A binder for this site on the Blochmannia sulfurtransferase had to accommodate mixed chemistry. The largely helical surface placed methionine, isoleucine and aromatic side chains, which favor burial, beside glutamates, glutamines and threonines, which need hydrogen-bonding partners when water is displaced. All structures and outcomes described here were computed, and none was measured in an experiment.

Target sequence: MNQDKTNIITDLNGYLINTQDWNEKIAIKLAQSEGIILNSIHWKIIYFVRMFYQEYSMFPKIQTLINIIATQHNQKKGNSRYLIQLFPKKSVAQQIAKIAGLPKPKKCL

Starting antibody Fv: VH: QVQLVESGGGVVKPGGSLRVSCVVSGFTFLISIMHWVRQAPGKGLEWVSSILALGGYTNYAESVKGRFTISRDNAKNSLYLQMNSLRAEDTAVYYCARVNPGKGGYPVLDPWGQGTLVTVSS VL: QAVVTQPPSVSGAPGQRVIISCTGSGSNILRGNSVHWYQQLPGTAPKLLIYGNNKRASGVPDRFSGSKSGTSASLAITGLQAEDEADYYCQSYLKGNPAVFGGGTKLTVL

Backbone model:
Amino acid sequence: MNQDKTNIITDLNGYLINTQDWNEKIAIKLAQSEGIILNSIHWKIIYFVRMFYQEYSMFPKIQTLINIIATQHNQKKGNSRYLIQLFPKKSVAQQIAKIAGLPKPKKCL
Amino acid sequence: QVQLVESGGGVVKPGGSLRVSCVVSGFTFLISIMHWVRQAPGKGLEWVSSILALGGYTNYAESVKGRFTISRDNAKNSLYLQMNSLRAEDTAVYYCARVNPGKGGYPVLDPWGQGTLVTVSS
Amino acid sequence: QAVVTQPPSVSGAPGQRVIISCTGSGSNILRGNSVHWYQQLPGTAPKLLIYGNNKRASGVPDRFSGSKSGTSASLAITGLQAEDEADYYCQSYLKGNPAVFGGGTKLTVL
Repeated sequence: MNQDKTNIITDLNGYLINTQDWNEKIAIKLAQSEGIILNSIHWKIIYFVRMFYQEYSMFPKIQTLINIIATQHNQKKGNSRYLIQLFPKKSVAQQIAKIAGLPKPKKCL
Repeated sequence: QVQLVESGGGVVKPGGSLRVSCVVSGFTFLISIMHWVRQAPGKGLEWVSSILALGGYTNYAESVKGRFTISRDNAKNSLYLQMNSLRAEDTAVYYCARVNPGKGGYPVLDPWGQGTLVTVSS
Repeated sequence: QAVVTQPPSVSGAPGQRVIISCTGSGSNILRGNSVHWYQQLPGTAPKLLIYGNNKRASGVPDRFSGSKSGTSASLAITGLQAEDEADYYCQSYLKGNPAVFGGGTKLTVL
């Protein structure tokens, strides 16, 4: 008898309803629904944004994410163009928040 | 090799001021969130203050708010805690610690420095 | 406001199992937040031991394990060894206080 799988329940805009249910398996599924296959730099950004939100209850400024790419991956790719390649929908912050299992960003630090 | 080295501890009278420092190496300081945590002699750990990556946002425990100022000099890989209006209850070993998101993105403190002792006495 | 409570001490003989509890009171500090554990050997700085309730930090033996249920978390140490004698702190977090520590537990190895 197959056991029922845990449903990923999002709102109409794709945000995880129970943010405390988030794990890496759920993140992969949320990313797939956004057309993204997560690589190592995606994960660095996702983990940073989750940590940042847990500490400040806010989303980091886009410039902080650009600095992560520049210092933790490739200095020449530390720019908004490459960040958009990683998260290609309009509002990069919203796309990251969806995949990271966080609320819709309102104001950034 | 990641290192955090605190300095600037010493003996100071109540009402006095002291600045402690933490010099870091072996990781990218610019993007790191940093904390000060203190431990009174024979007591437990108490969070004191945090400073955001890049340095824009700071936060303080209620017991030190208005008296202590956390700051960073990203060019010197240095974190500071300026302590004013010191009281006897501020006597403690002061540790700096890096926030490391680990797997899952948890804001854990790893690693910690060795600490620097601040003694406030008459 | 919210308090995280640990027993002040526990003891065990070599080879035994000990459990150190971490209990939250007040708001929803442990109910909705992860718990981390730090080991502080005598005369040294704290070191990350367990994070995210049950994940071992790099280099931590598998005889250390963590768990969380409701408003309570536990650190279990099996196969107790003399070098495990230390102070152990649980830590969680609240909005406005990113590091709420328990009072610490002194583990004595008999």

Residues were numbered sequentially along each chain, without an antibody numbering scheme. In the starting model, heavy-chain Ile33, Val99, Pro101 and Pro107 gathered around target Met51, while heavy-chain Leu52 and Tyr57 lay against target Tyr56. Heavy-chain His35 hydrogen-bonded to target Glu55, and light-chain Tyr93 rested on target Gln54. This design served as the initial running best.

The first candidate changed heavy-chain glycine 55 to glutamate and came out ahead in the prediction. The glycine, in CDR-H2, had made no steady contact with the target. The glutamate lay against target Thr64 and hydrogen-bonded to both Thr64 and Asn67, while nearby packing rearranged. Hydroxyl and amide groups are natural donors to a carboxylate, which probably explained the gain. The swap was carried forward.

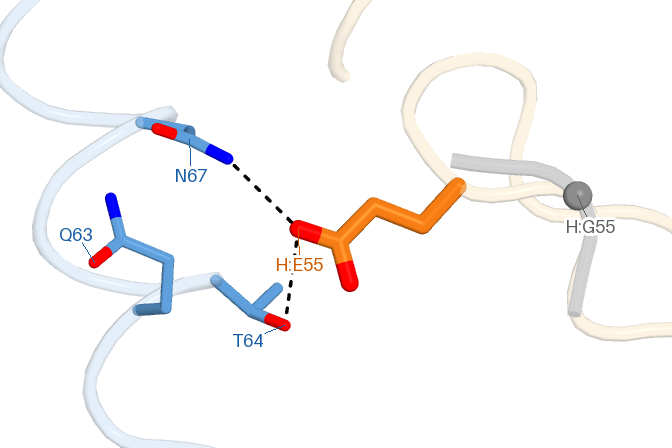
Heavy-chain glycine 55 to glutamate near target Gln63, Thr64 and Asn67, with the old residue in gray, the new side chain in orange and target residues in blue. Throughout, dashed lines are the polar contacts of just the one model drawn; some don't hold up in repeat predictions, and the text doesn't count them.

Changing heavy-chain isoleucine 33 to tryptophan put the next candidate far behind the running best. The CDR-H1 isoleucine had packed against target Met51 and Glu55. The tryptophan reached Phe48, Met51, Phe52 and Tyr56 and hydrogen-bonded to Tyr56, but the binder shifted on the target. Heavy-chain His35 lost its hydrogen bond to target Glu55, heavy-chain Leu52 its backbone bond to Tyr56, and heavy-chain Val99 its contact with Met51. The large ring apparently made its contacts at its neighbors' expense.

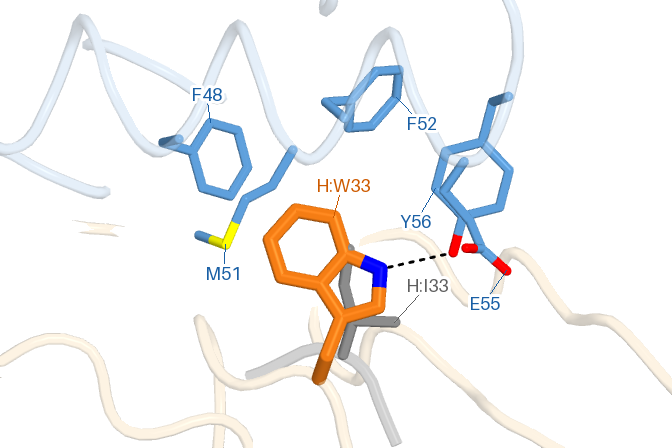
Heavy-chain isoleucine 33 to tryptophan, with target Phe48, Met51, Phe52, Glu55 and Tyr56.

With heavy-chain leucine 54 changed to isoleucine, the prediction came out about level. Both isomers packed against target Asn67, so this CDR-H2 position seemed indifferent to where the side chain branched. Light-chain Lys95 picked up a contact with target Ser57, without evident benefit. Leucine was retained.

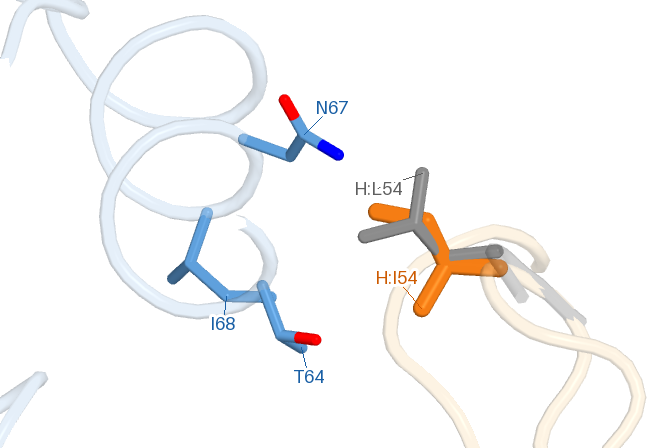
Heavy-chain leucine 54 to isoleucine, with target Thr64, Asn67 and Ile68.

A candidate that changed heavy-chain proline 107 to serine came out ahead. The proline, in CDR-H3, had packed against target Gln54 and Glu55 but could donate no hydrogen bond. The serine stayed against Glu55, hydrogen-bonded to it and to the backbone of Met51, and bonded to Gln54 through its own backbone. Supplying a hydroxyl and freeing a backbone NH plausibly suited this polar patch. Heavy-chain Leu54 also met target Ile68, and light-chain Lys95 met Ser57. The serine joined Glu55 of the heavy chain in the running best.

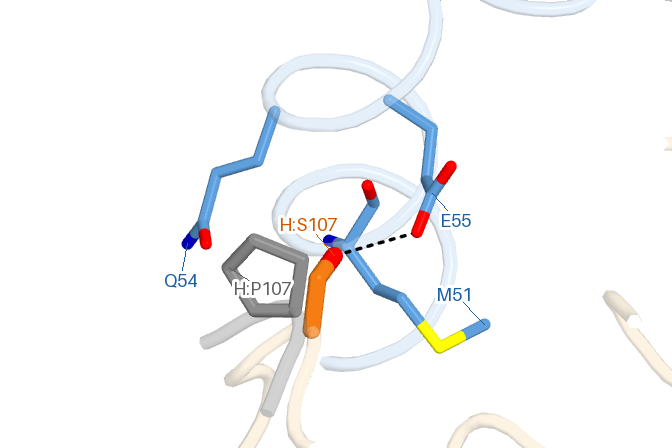
Heavy-chain proline 107 to serine, with target Met51, Gln54 and Glu55.

The swap of light-chain asparagine 33 to lysine fell far behind in the prediction. This CDR-L1 asparagine had no steady target contact, yet the lysine variant could not be placed on the target with confidence. The contacts did not explain the loss, and asparagine stayed.

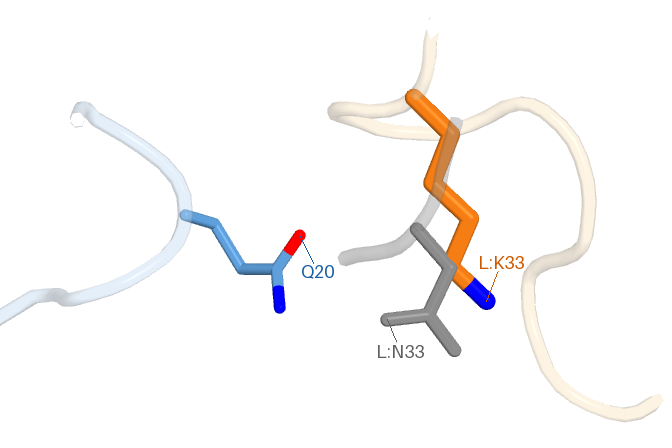
Light-chain asparagine 33 to lysine, with target Gln20.

Changing light-chain lysine 95 to threonine left the prediction essentially unchanged. The CDR-L3 lysine had lain against target Ser57, which the shorter threonine only grazed. Hydrogen bonds from heavy-chain Ser50 and Asn59 to target Glu55 also disappeared. The Ser57 contact therefore appeared to contribute little, and the swap was not adopted.

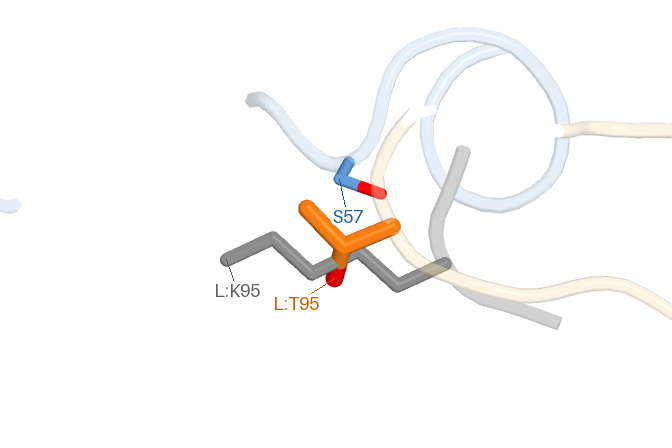
Light-chain lysine 95 to threonine, with target Ser57.

The next candidate combined heavy-chain proline 101 to valine with heavy-chain tyrosine 106 to histidine, and it came out ahead. In the running best, Pro101 no longer had a steady contact, whereas the valine packed against target Tyr47 and Met51, a suitable surface for a small hydrophobic group. Tyr106 had only brushed target Met51 and Gln54, and the histidine only brushed Gln54. Elsewhere in CDR-H3, Gly104 gained a backbone hydrogen bond to target Glu24, Gly105 lost its bond to Gln54, and Ser107 lost its contacts with Glu55. The new packing offered a plausible explanation, but neither swap was tested alone. Both were carried forward.

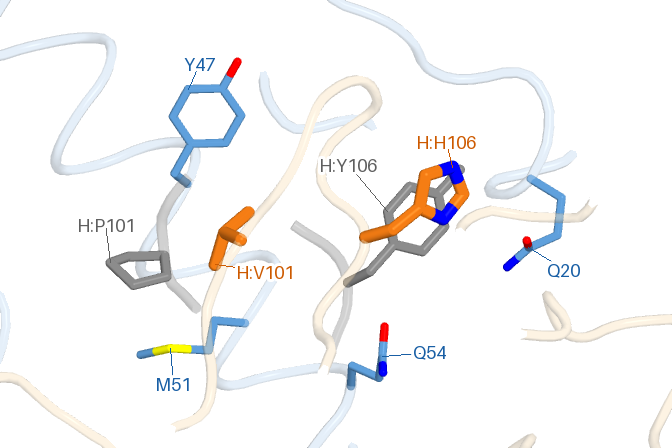
Heavy-chain proline 101 to valine and tyrosine 106 to histidine, with the old binder laid onto the new pose beside target Gln20, Tyr47, Met51 and Gln54.

Heavy-chain glycine 102 to tyrosine came out neither ahead nor behind. The glycine had been at the fringe of target Glu24 and Tyr47, and the tyrosine made only glancing contact with Tyr47. This part of CDR-H3 seemed to have room for a ring but little for it to pack against, so glycine remained.

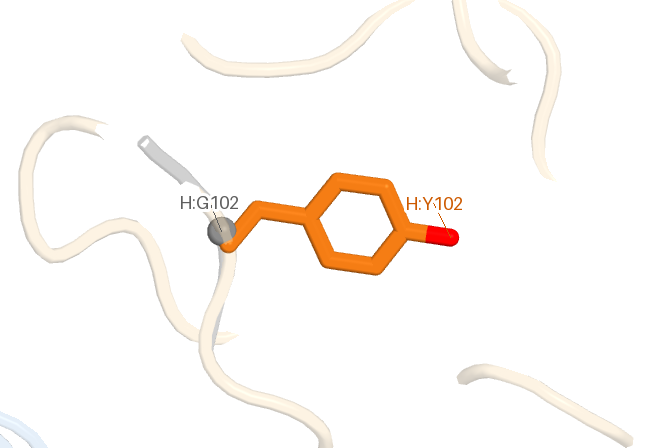
Heavy-chain glycine 102 to tyrosine, with no target residue close enough to be drawn.

When light-chain tyrosine 93 was changed to aspartate, the candidate finished far behind. The CDR-L3 tyrosine had packed against target Gln54, and the variant had no reliable modelled position on the target. A short carboxylate probably could not replace the broad surface of the ring, and its charge may have been unwelcome near target Glu55.

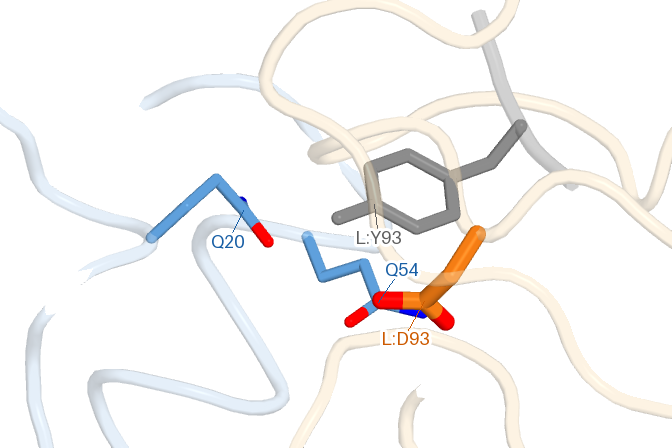
Light-chain tyrosine 93 to aspartate, with the variant laid onto the earlier design's pose beside target Gln20 and Gln54.

Pairing heavy-chain serine 50 to methionine with light-chain tyrosine 93 to asparagine also left a candidate far behind. Its placement on the target was uncertain. The methionine removed a CDR-H2 hydroxyl that had hydrogen-bonded to target Glu55, and the asparagine removed the ring that had covered Gln54. Their effects could not be separated, although ring loss was common to both unfavorable variants at light-chain position 93.

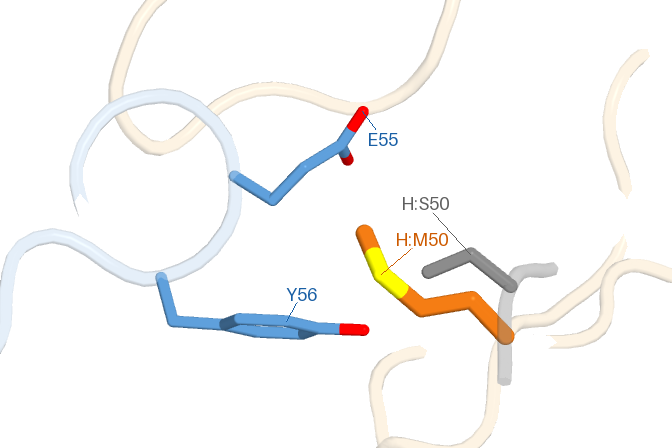
Heavy-chain serine 50 to methionine, with target Glu55 and Tyr56.

The prediction placed heavy-chain tyrosine 57 to glutamine far behind the running best. This CDR-H2 tyrosine had packed against target Phe52, Tyr56 and Met58 and made a backbone hydrogen bond to Tyr56. Glutamine kept only the packing on Tyr56. Heavy-chain Leu52 exchanged target Phe48 for Tyr56, and heavy-chain Ser50 lost its bond to Glu55. A flexible amide was apparently a poor substitute for a flat ring in this aromatic and sulfur-containing patch.

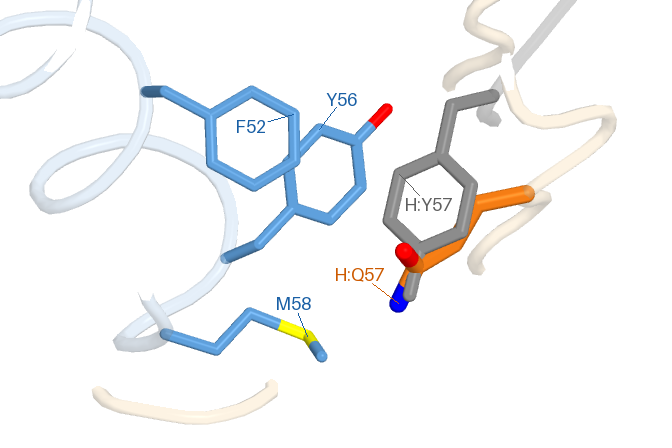
Heavy-chain tyrosine 57 to glutamine, with target Phe52, Tyr56 and Met58.

A candidate carrying heavy-chain serine 107 to glutamine and light-chain proline 98 to tyrosine came out far behind. The serine had rested on target Gln54 and bonded to it through its backbone, while the CDR-L3 proline had packed against target Glu55. No dependable arrangement of the complex emerged. Both replacements were larger and may have crowded these adjacent target residues, but this candidate could not apportion the loss.

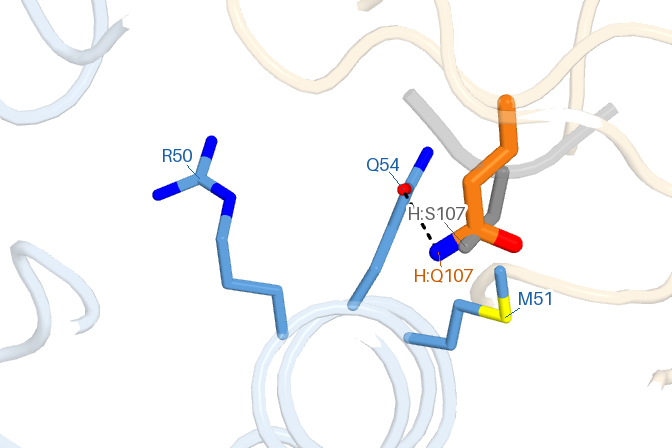
Heavy-chain serine 107 to glutamine, with target Arg50, Met51 and Gln54.

Heavy-chain isoleucine 33 to phenylalanine, together with heavy-chain glycine 105 to phenylalanine, trailed far behind in the prediction. Phe33 added target Phe52 and Tyr56 to the isoleucine's partners, Met51 and Glu55. Gly105 had skimmed target Trp22, Glu24, Tyr47 and Arg50, whereas Phe105 found no steady partner. The binder shifted, and although heavy-chain Asn59 gained a hydrogen bond to target Glu55, heavy-chain His35 lost its hold on that residue. The pattern resembled the tryptophan result, but either ring could have contributed.

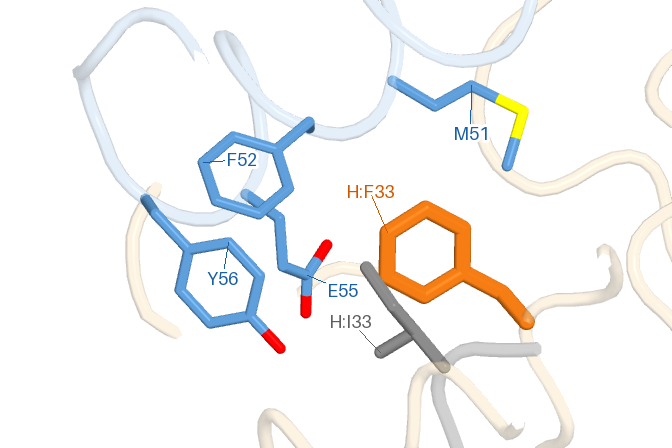
Heavy-chain isoleucine 33 to phenylalanine, with target Met51, Phe52, Glu55 and Tyr56.

The combination of heavy-chain glycine 105 to proline and heavy-chain histidine 106 to tyrosine came out behind. The proline packed against target Tyr47 and Arg50, and the restored tyrosine again only brushed Met51 and Gln54. Heavy-chain Ser107 regained its bond to target Glu55, but Val101 in the same loop lost Tyr47, and Gly104 lost its backbone bond to Glu24. A stiffer backbone may have reshaped CDR-H3, though the reversion at 106 could also have mattered.

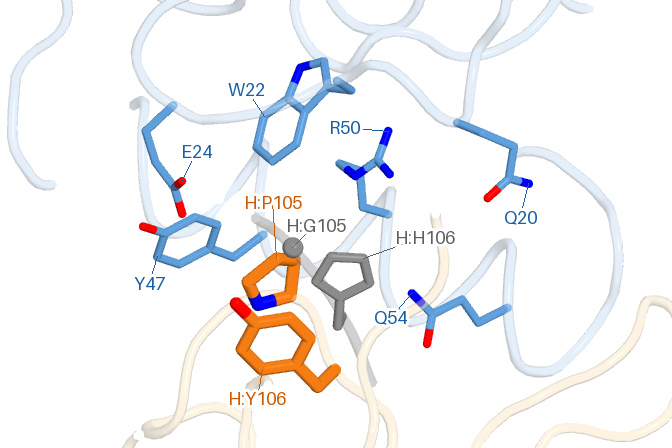
Heavy-chain glycine 105 to proline and histidine 106 to tyrosine, with target Gln20, Trp22, Glu24, Tyr47, Arg50 and Gln54.

On its own, light-chain proline 98 to tyrosine came out behind. The tyrosine gave up the proline's packing on target Glu55 and made no steady contact in return. Light-chain Tyr93 gained a hydrogen bond to Glu55, but heavy-chain Ser50 lost its bond and His35 its packing there. The compact proline seemed to fit this junction of the chains better. The loss was smaller than when this swap accompanied heavy-chain Gln107, suggesting that the glutamine had added a cost of its own.

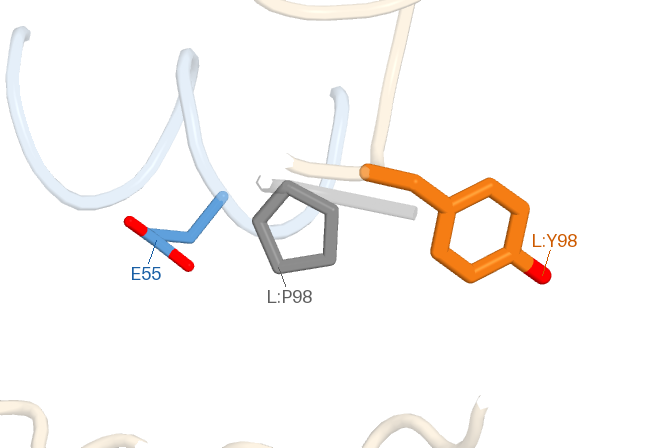
Light-chain proline 98 to tyrosine, with target Glu55.

Changing heavy-chain isoleucine 33 to asparagine set the candidate far behind. The asparagine still touched target Met51 and replaced packing on Glu55 with a hydrogen bond. However, heavy-chain His35 no longer packed on target Glu55, Ser50 no longer bonded to it, and Leu52 left target Phe48. New backbone bonds from heavy-chain Thr58 and Asn59 to target Tyr56 did not compensate. With both aromatic variants also behind, the position appeared to require moderate size as well as hydrophobic character.

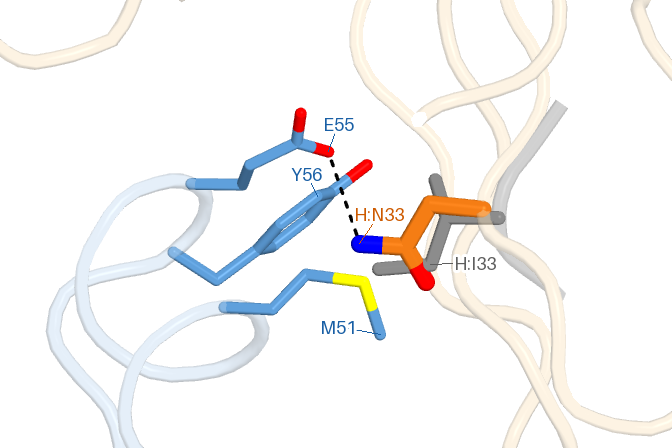
Heavy-chain isoleucine 33 to asparagine, with target Met51, Glu55 and Tyr56.

The swap of heavy-chain glycine 105 to valine came out far behind. The glycine had made only light contact with target Trp22, Glu24, Tyr47 and Arg50, yet with valine the model found no convincing placement for the binder. Every candidate that replaced this glycine had fallen behind, and this one isolated the position. The loop probably needed either glycine's backbone freedom or its lack of a side chain.

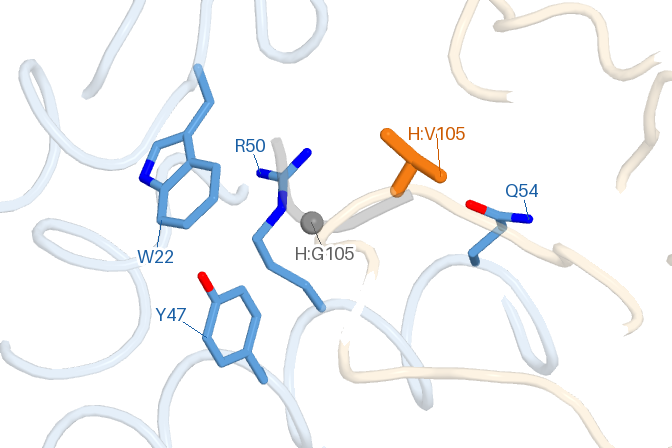
Heavy-chain glycine 105 to valine, with the variant laid onto the earlier design's pose beside target Trp22, Tyr47, Arg50 and Gln54.

The best design overall carried four swaps, all in the heavy chain: glycine 55 to glutamate, proline 101 to valine, tyrosine 106 to histidine and proline 107 to serine. It came out far ahead of the starting design in the prediction, with a confidently modelled interface.

Final sequence: VH: QVQLVESGGGVVKPGGSLRVSCVVSGFTFLISIMHWVRQAPGKGLEWVSSILALEGYTNYAESVKGRFTISRDNAKNSLYLQMNSLRAEDTAVYYCARVNVGKGGHSVLDPWGQGTLVTVSS VL: QAVVTQPPSVSGAPGQRVIISCTGSGSNILRGNSVHWYQQLPGTAPKLLIYGNNKRASGVPDRFSGSKSGTSASLAITGLQAEDEADYYCQSYLKGNPAVFGGGTKLTVL

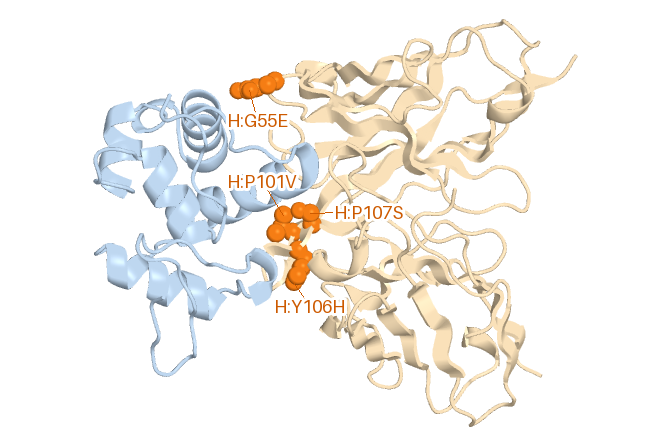
The whole final complex, with the target in pale blue, the binder in pale orange and the side chains that differ from the start as orange spheres.

Taken together, the predictions favored fitted hydrophobic side chains over the target's nonpolar patch. These were heavy-chain Ile33, Val99 and Val101 around target Met51, and heavy-chain Leu52 and the ring of Tyr57 across target Phe48, Phe52, Tyr56 and Met58. At the polar positions they favored a carboxylate at heavy-chain 55 facing target Thr64, a small serine at heavy-chain 107 beside target Gln54, and heavy-chain His35 and Ser50 as hydrogen-bond partners for target Glu55. The light chain fared best with a ring at 93 against Gln54 and a compact proline at 98 against Glu55.

The swaps tried at heavy-chain 54 and 102 and light-chain 95 were tolerated without gain. The predictions disfavored aromatic or polar replacements at heavy-chain 33, loss of the rings at heavy-chain 57 or light-chain 93, replacement of heavy-chain Gly105, lysine at light-chain 33, and added bulk around target Gln54 and Glu55.